# Designing a minibinder for a Kyrpidia serine protease

A tryptophan sits on a helix of our target, a serine protease from Kyrpidia. Around it lie leucine, isoleucine, valine and alanine side chains, a few polar residues and a glycine-rich loop. An 82-residue minibinder is modelled against this site.

Target sequence: MRCWADIRGDIVVFTLEETSSGQVQPRPPVSPEVSRAMPGRSGVLIHAVGGVGLNQIGGCIDVLNIHAYVKQIDVPRLAYVATDVRQLTAFMRVAKAWGLHGRASYFNHMADALEHLGGSSVRAVMTA

Starting binder: MTFVEELRRYVDRGEYAEALRLLDRAASGFFAGDEAIIRDVFTDESMRKSIEILRRAASRAPPDYAWQFDIGIQFFEALLAQ

Computed backbone of the complex, before any changes:
């Protein structure tokens, strides 16, 4: 599995992608550069592309790292994006384990999640 | 051998890669609902002992390992806070 972070305006976007080799990323997804940029941001988006396994969503160190960081910086909104509802259900279990479910919303499409994080009333697939 | 005993052994020997693999298996087992892992690792007593061991590991280990031990600590702390 591969994980990385991008800054898109006021949103930090984490992407999880299954690789053909199944290799684990050697670096944490929250780099010092991203960490310095995240305070004051309005939200975090976590995007799992197709093929990311349910066990990887639950248990991999990259997912734990992302959620530990999100917990510490206390962002007001968290959104998950995945095309498979089972992936979104796995993310809900992770958010609950971290005590983040109260600020989490779940979407099938990136555009809906970004609109929600911008303050829109877009209907989520699942909410807290 | 319990998870705490095994974790302590790896950390005391400076076998940080092995300690991380043990943590990865524990996290995977937790989210999979593995009853044996949950009973061994995710009791309040075991989690508190594991945090103590991981704090020691994070203080001694190279940075590449230390950040991962810190993540493990934060995960156990989040579970204990519930």
């Amino acid at each position: 599995m591969r994980c990385w972070a991008d800054i898109r305006g006021d949103i930090v976007v984490f992407t999880l992608e299954e690789t053909s080799s199944g290799q684990v990323q050697p670096r944490p997804p929250v780099s010092p550069e991203v960490s310095r940029a995240m305070p004051g941001r309005s939200g975090v988006l976590i995007h799992a592309v197709g093929g990311v396994g349910l066990n990887q969503i639950g248990g991999c160190i990259d997912v734990l790292n992302i959620h530990a960081y999100v917990k510490q910086i206390d962002v007001p909104r968290l959104a998950y994006v995945a095309t498979d509802v089972r992936q979104l259900t796995a993310f809900m279990r992770v958010a609950k384990a971290w005590g983040l479910h109260g600020r989490a919303s779940y979407f099938n499409h990136m555009a809906d999640a970004l609109e929600h994080l911008g303050g829109s009333s877009v209907r989520a697939v699942m909410t807290a | 051998m319990t998870f705490v005993e095994e974790l302590r052994r790896y950390v005391d020997r400076g076998e940080y890669a092995e300690a991380l693999r043990l943590l990865d298996r524990a996290a995977s087992g937790f989210f999979a609902g593995d009853e044996a892992i949950i009973r061994d690792v995710f009791t309040d007593e075991s989690m508190r002992k594991s945090i103590e061991i991981l704090r020691r590991a994070a203080s001694r280990a190279p940075p590449d390992y230390a950040w991962q031990f810190d993540i493990g600590i934060q995960f156990f702390e989040a579970l204990l806070a519930q």

At the start, the binder's fifth helix lies across the target's I61, L64, N65, A68 and W98, while its second helix reaches toward target G58, V94 and A97. Every structure and outcome here is computed, and none has been checked by experiment. Each mutant carries one edit and is compared with the working design, the best design so far.

1. What does A27E do in the binder's second helix? Prediction: much weaker binding. The alanine only grazes target G59 and L64, and with glutamate the binder has no reliable placement. A long, charged side chain probably fits poorly between the loop and the leucine.

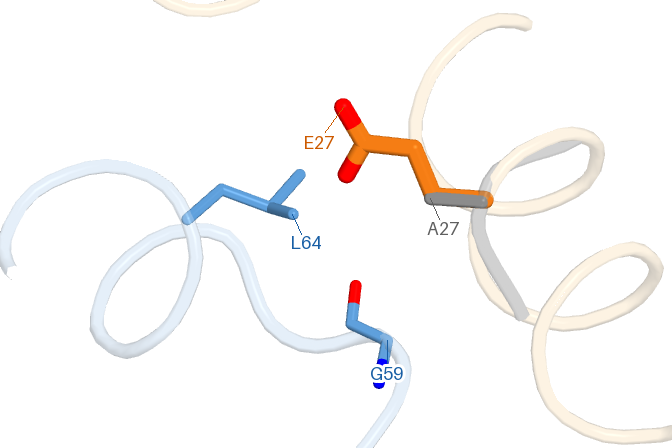
A27E laid onto the earlier pose, with the old side chain gray, the new one orange and target G59 and L64 blue. Throughout, dashed lines are the polar contacts of just the one model drawn; the text follows the consensus of the predictions, so the two can differ.

2. How does F75Y, in the fifth helix, fare? Prediction: binding is far weaker. Phenylalanine rests against target L64 and W98, whereas the mutant's pose is uncertain. Tyrosine adds only a hydroxyl, which may find neither room nor a hydrogen-bond partner on this greasy patch.

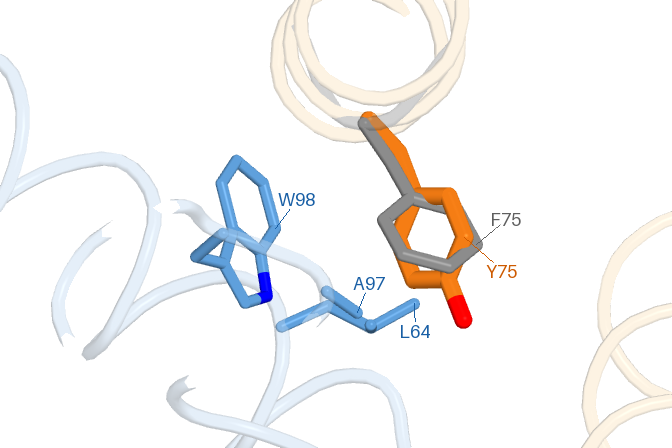
F75Y on the earlier pose, with target L64, A97 and W98.

3. What about F75A at the same position? Prediction: much weaker binding again. The ring that meets target L64 and W98 is gone, and no convincing complex emerges. Alanine is nonpolar but presumably too short to reach them.

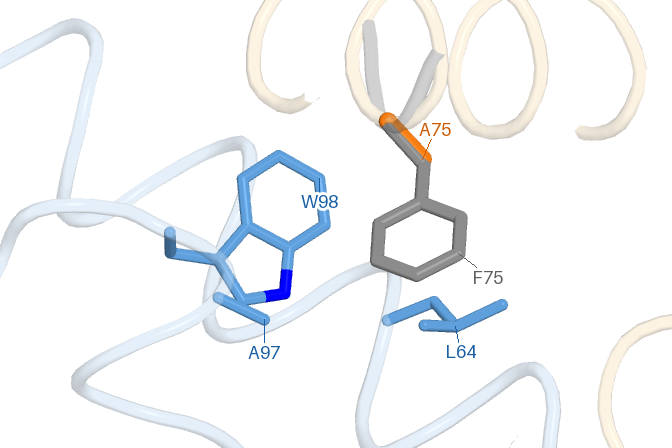
F75A on the earlier pose, beside target L64, A97 and W98.

4. What follows from F31N in the second helix? Prediction: binding weakens sharply. Phenylalanine spans target G58, V94 and A97, linking the loop to a helix. The mutant cannot be placed with confidence, and a small, polar amide seems a poor cover for that surface.

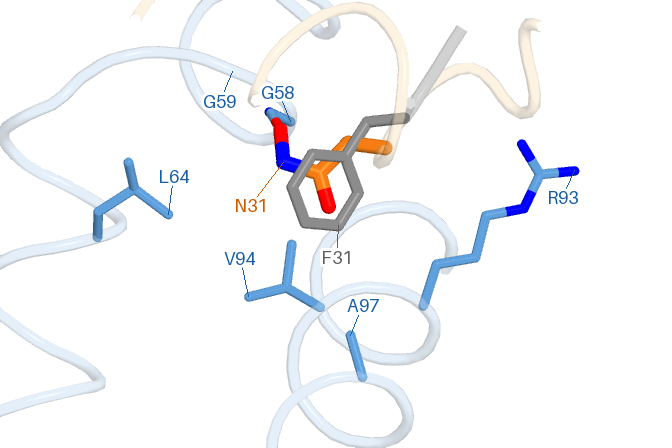
F31N among target G58, G59, L64, R93, V94 and A97.

5. And the neighbouring edit, F30R? Prediction: far weaker binding. The original ring only brushes target A97, so its contacts do not explain why the mutant lacks a dependable pose. It might support the binder's own fold.

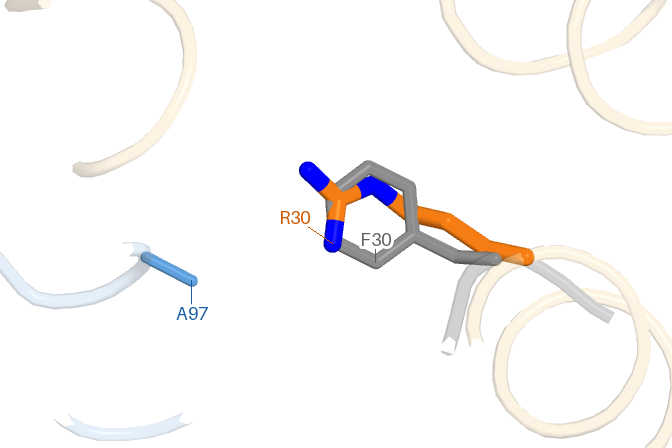
F30R on the earlier pose, near target A97.

6. Where does F75M lead? Prediction: binding is weaker, though the drop is smaller than with tyrosine or alanine. The pose is again doubtful. Methionine is large and nonpolar, so it may partly replace the ring against target L64 and W98.

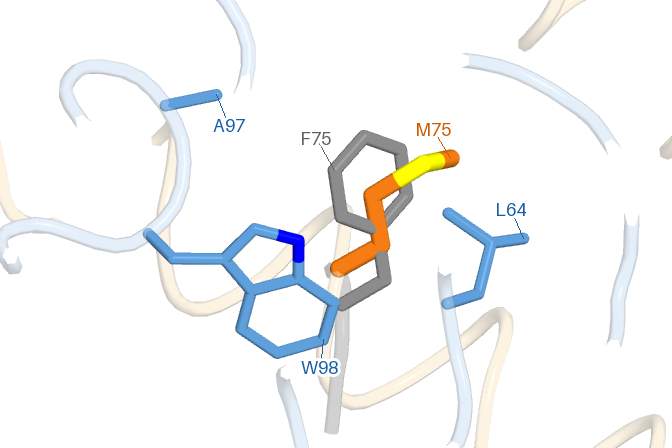
F75M with target L64, A97 and W98.

7. What is the effect of F31E? Prediction: binding becomes much weaker. Glutamate replaces the ring lying against target G58, V94 and A97, leaving no trustworthy pose. Together with asparagine, this suggests that the position needs a nonpolar side chain. The starting binder remains the working design.

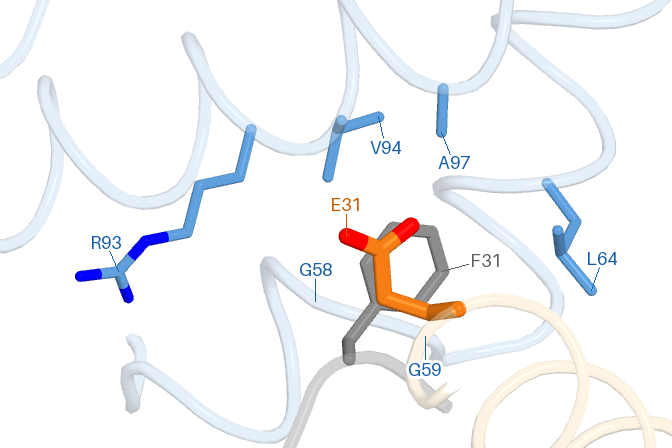
F31E with target G58, G59, L64, R93, V94 and A97.

8. What happens with Q74K in the fifth helix? Prediction: stronger binding, and the edit joins the working design. Lysine keeps glutamine's contacts with target A68 and W98 but gives up its hydrogen bond to Q72. Elsewhere, binder F31 picks up target G59. A small shift in seating may help, though the contacts do not clearly explain the gain.

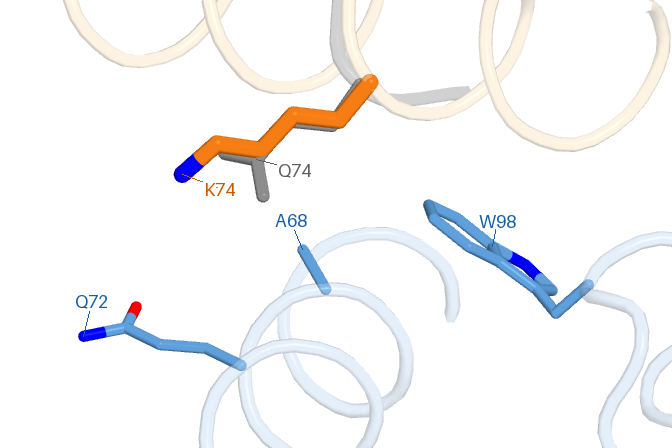
Q74K beside target A68, Q72 and W98.

9. How does I71T, one helical turn away, compare? Prediction: binding is essentially unchanged, so isoleucine stays. Threonine loses target I61, keeps L64 and N65, and adds a hydrogen bond to N65. Binder Y65 and W67 gain contacts with target P26 and P29 respectively, while binder F31 loses target G59. These changes appear to cancel.

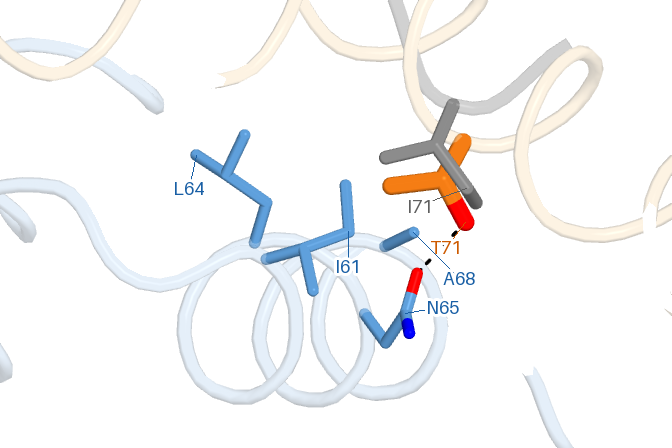
I71T with target I61, L64, N65 and A68.

10. What about I71K? Prediction: far weaker binding. Isoleucine nestles among target I61, L64 and N65, but the lysine mutant finds no credible pose. Since threonine is tolerated, length or charge is a likelier problem than polarity alone.

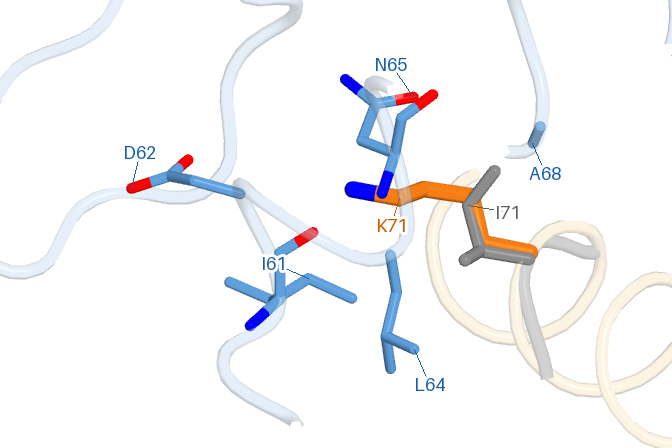
I71K on the earlier pose, with target I61, D62, L64, N65 and A68.

11. What does L79Y do near the end of the fifth helix? Prediction: it makes binding much weaker. Leucine sits against target A97, and with tyrosine the binder's placement becomes unclear. The larger, rigid ring may crowd this spot.

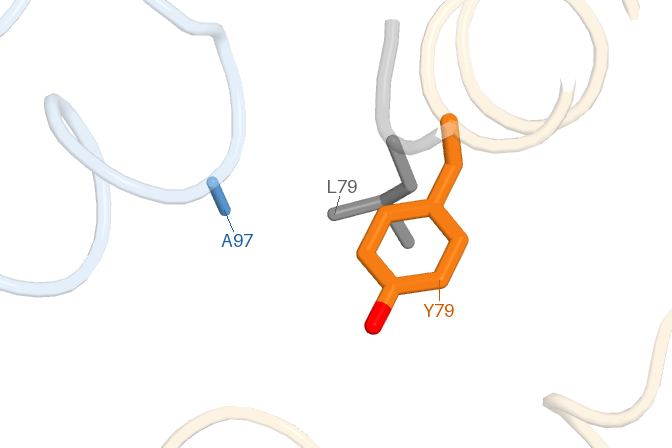
L79Y next to target A97.

12. Back in the second helix, how does A27T fare? Prediction: binding is much stronger, and the edit is carried forward. In the working design, alanine rests on target G59. Threonine keeps that contact, forms a hydrogen bond to the G59 backbone and also presses against L64. Its short branch seems to suit both surfaces, offering a hydroxyl to glycine's accessible backbone and a methyl to the leucine.

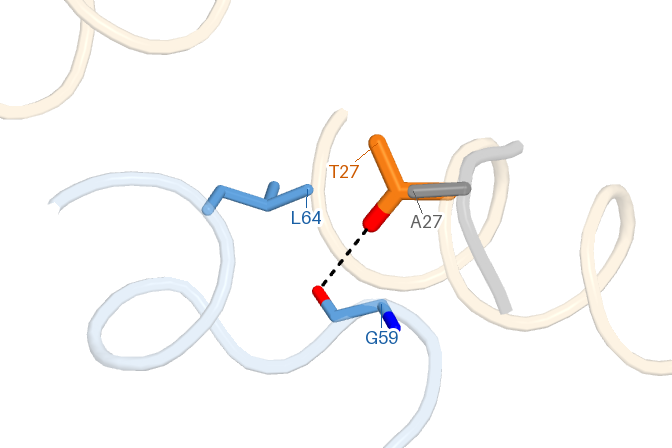
A27T with target G59 and L64.

13. What comes of S28K next door? Prediction: stronger binding, so the working design takes this edit too. Serine hardly reaches target G59, whereas lysine lies along both G59 and C60. The gain plausibly comes from its long hydrocarbon stem covering more of the loop.

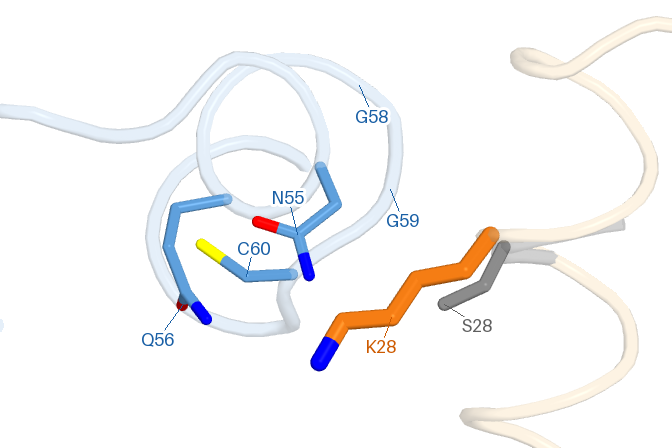
S28K near target N55, Q56, G58, G59 and C60.

14. What does T27S change? Prediction: binding is weaker, and threonine stays. Serine retains the contact and backbone hydrogen bond with target G59 but loses L64, and binder K28 slips off target C60. Because serine lacks only threonine's methyl, that group appears to add something beyond the hydrogen bond.

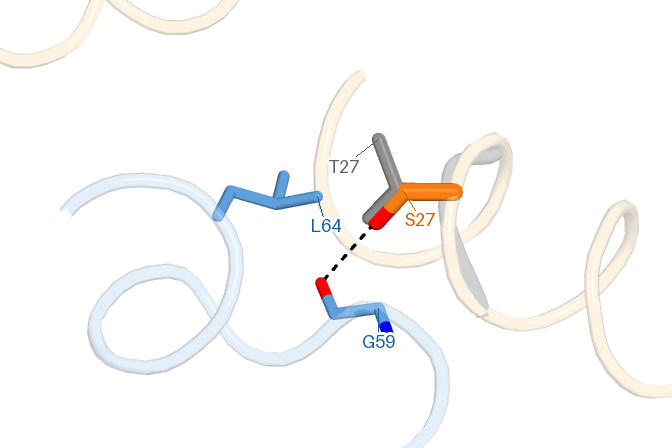
T27S beside target G59 and L64.

15. How does Q82N play out at the binder's tail? Prediction: binding stays about the same, and glutamine is kept. Either residue forms a hydrogen bond to the backbone of target A97. Binder K28 gains target N55 while binder K74 loses target W98. The terminal loop can probably accommodate either length.

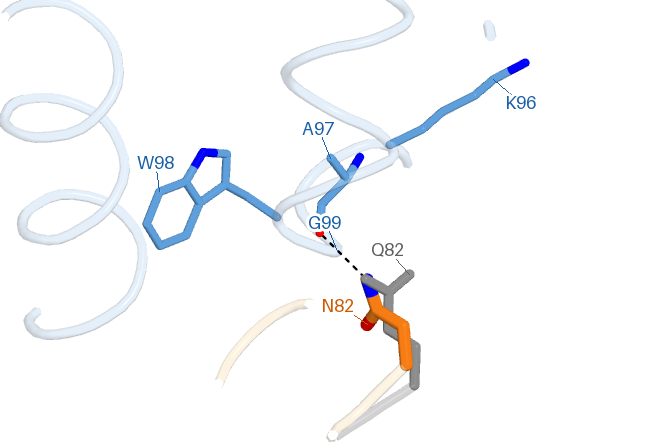
Q82N with target K96, A97, W98 and G99.

16. What results from F75K? Prediction: much weaker binding. With lysine in place of the ring against target L64 and W98, the complex has no well-defined arrangement. Burying a charge there is likely costly, consistent with the other edits at this position.

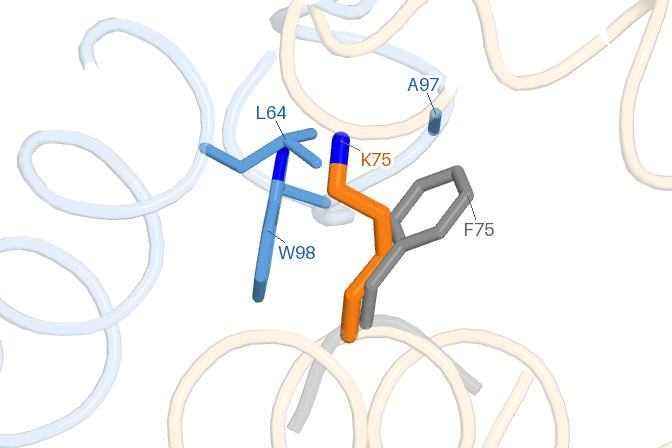
F75K on the earlier pose, with target L64, A97 and W98.

17. What does W67Y do early in the fifth helix? Prediction: binding is far weaker, so tryptophan stays. In the working design it bridges the target's P26, R27 and P28 loop and the helix bearing I61 and N65. Tyrosine touches only R27 and P29. Binder T27 also loses its packing against target G59, and binder K28 its contact with C60. The smaller ring seems unable to span both surfaces, which may shift the whole binder.

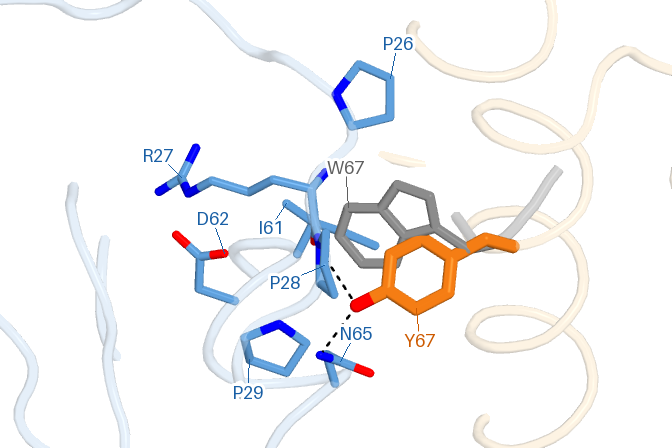
W67Y among target P26, R27, P28, P29, I61, D62 and N65.

The best design overall is A27T+S28K+Q74K. Its predicted binding is much stronger than that of the starting binder, and its interface is modelled with confidence.

Final binder: MTFVEELRRYVDRGEYAEALRLLDRATKGFFAGDEAIIRDVFTDESMRKSIEILRRAASRAPPDYAWQFDIGIKFFEALLAQ

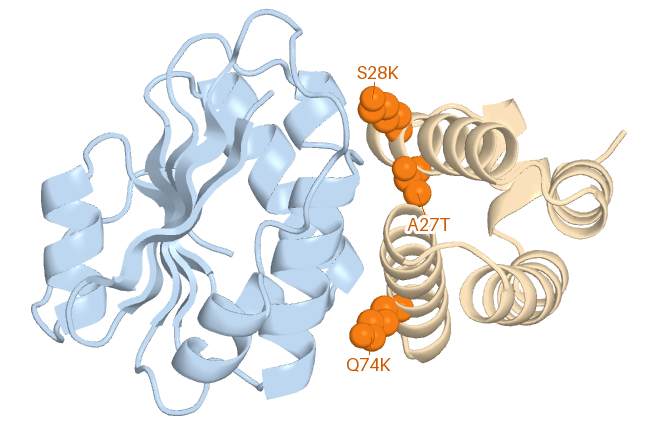
The whole final complex, with the target pale blue, the binder pale orange and the side chains that differ from the start as orange spheres.

For this target, the predictions favor a closely fitted nonpolar core. On the binder, that means phenylalanine at 75 against target L64 and W98, phenylalanine at 31 between the glycine-rich loop and target V94 and A97, and tryptophan at 67 linking the proline-rich loop to target I61 and N65. They also favor keeping binder F30 and L79, with a compact branched residue, isoleucine or threonine, at 71.

Around that core, predicted binding is strongest with threonine at binder position 27, which combines a backbone hydrogen bond with nonpolar contact, and with lysines at 28 and 74. Either glutamine or asparagine serves at 82. The predictions argue against charged side chains like those tried at 27, 30, 31, 71 and 75, against small replacements for the rings at 31 and 75, and against treating tyrosine as a safe substitute at 67, 75 or 79.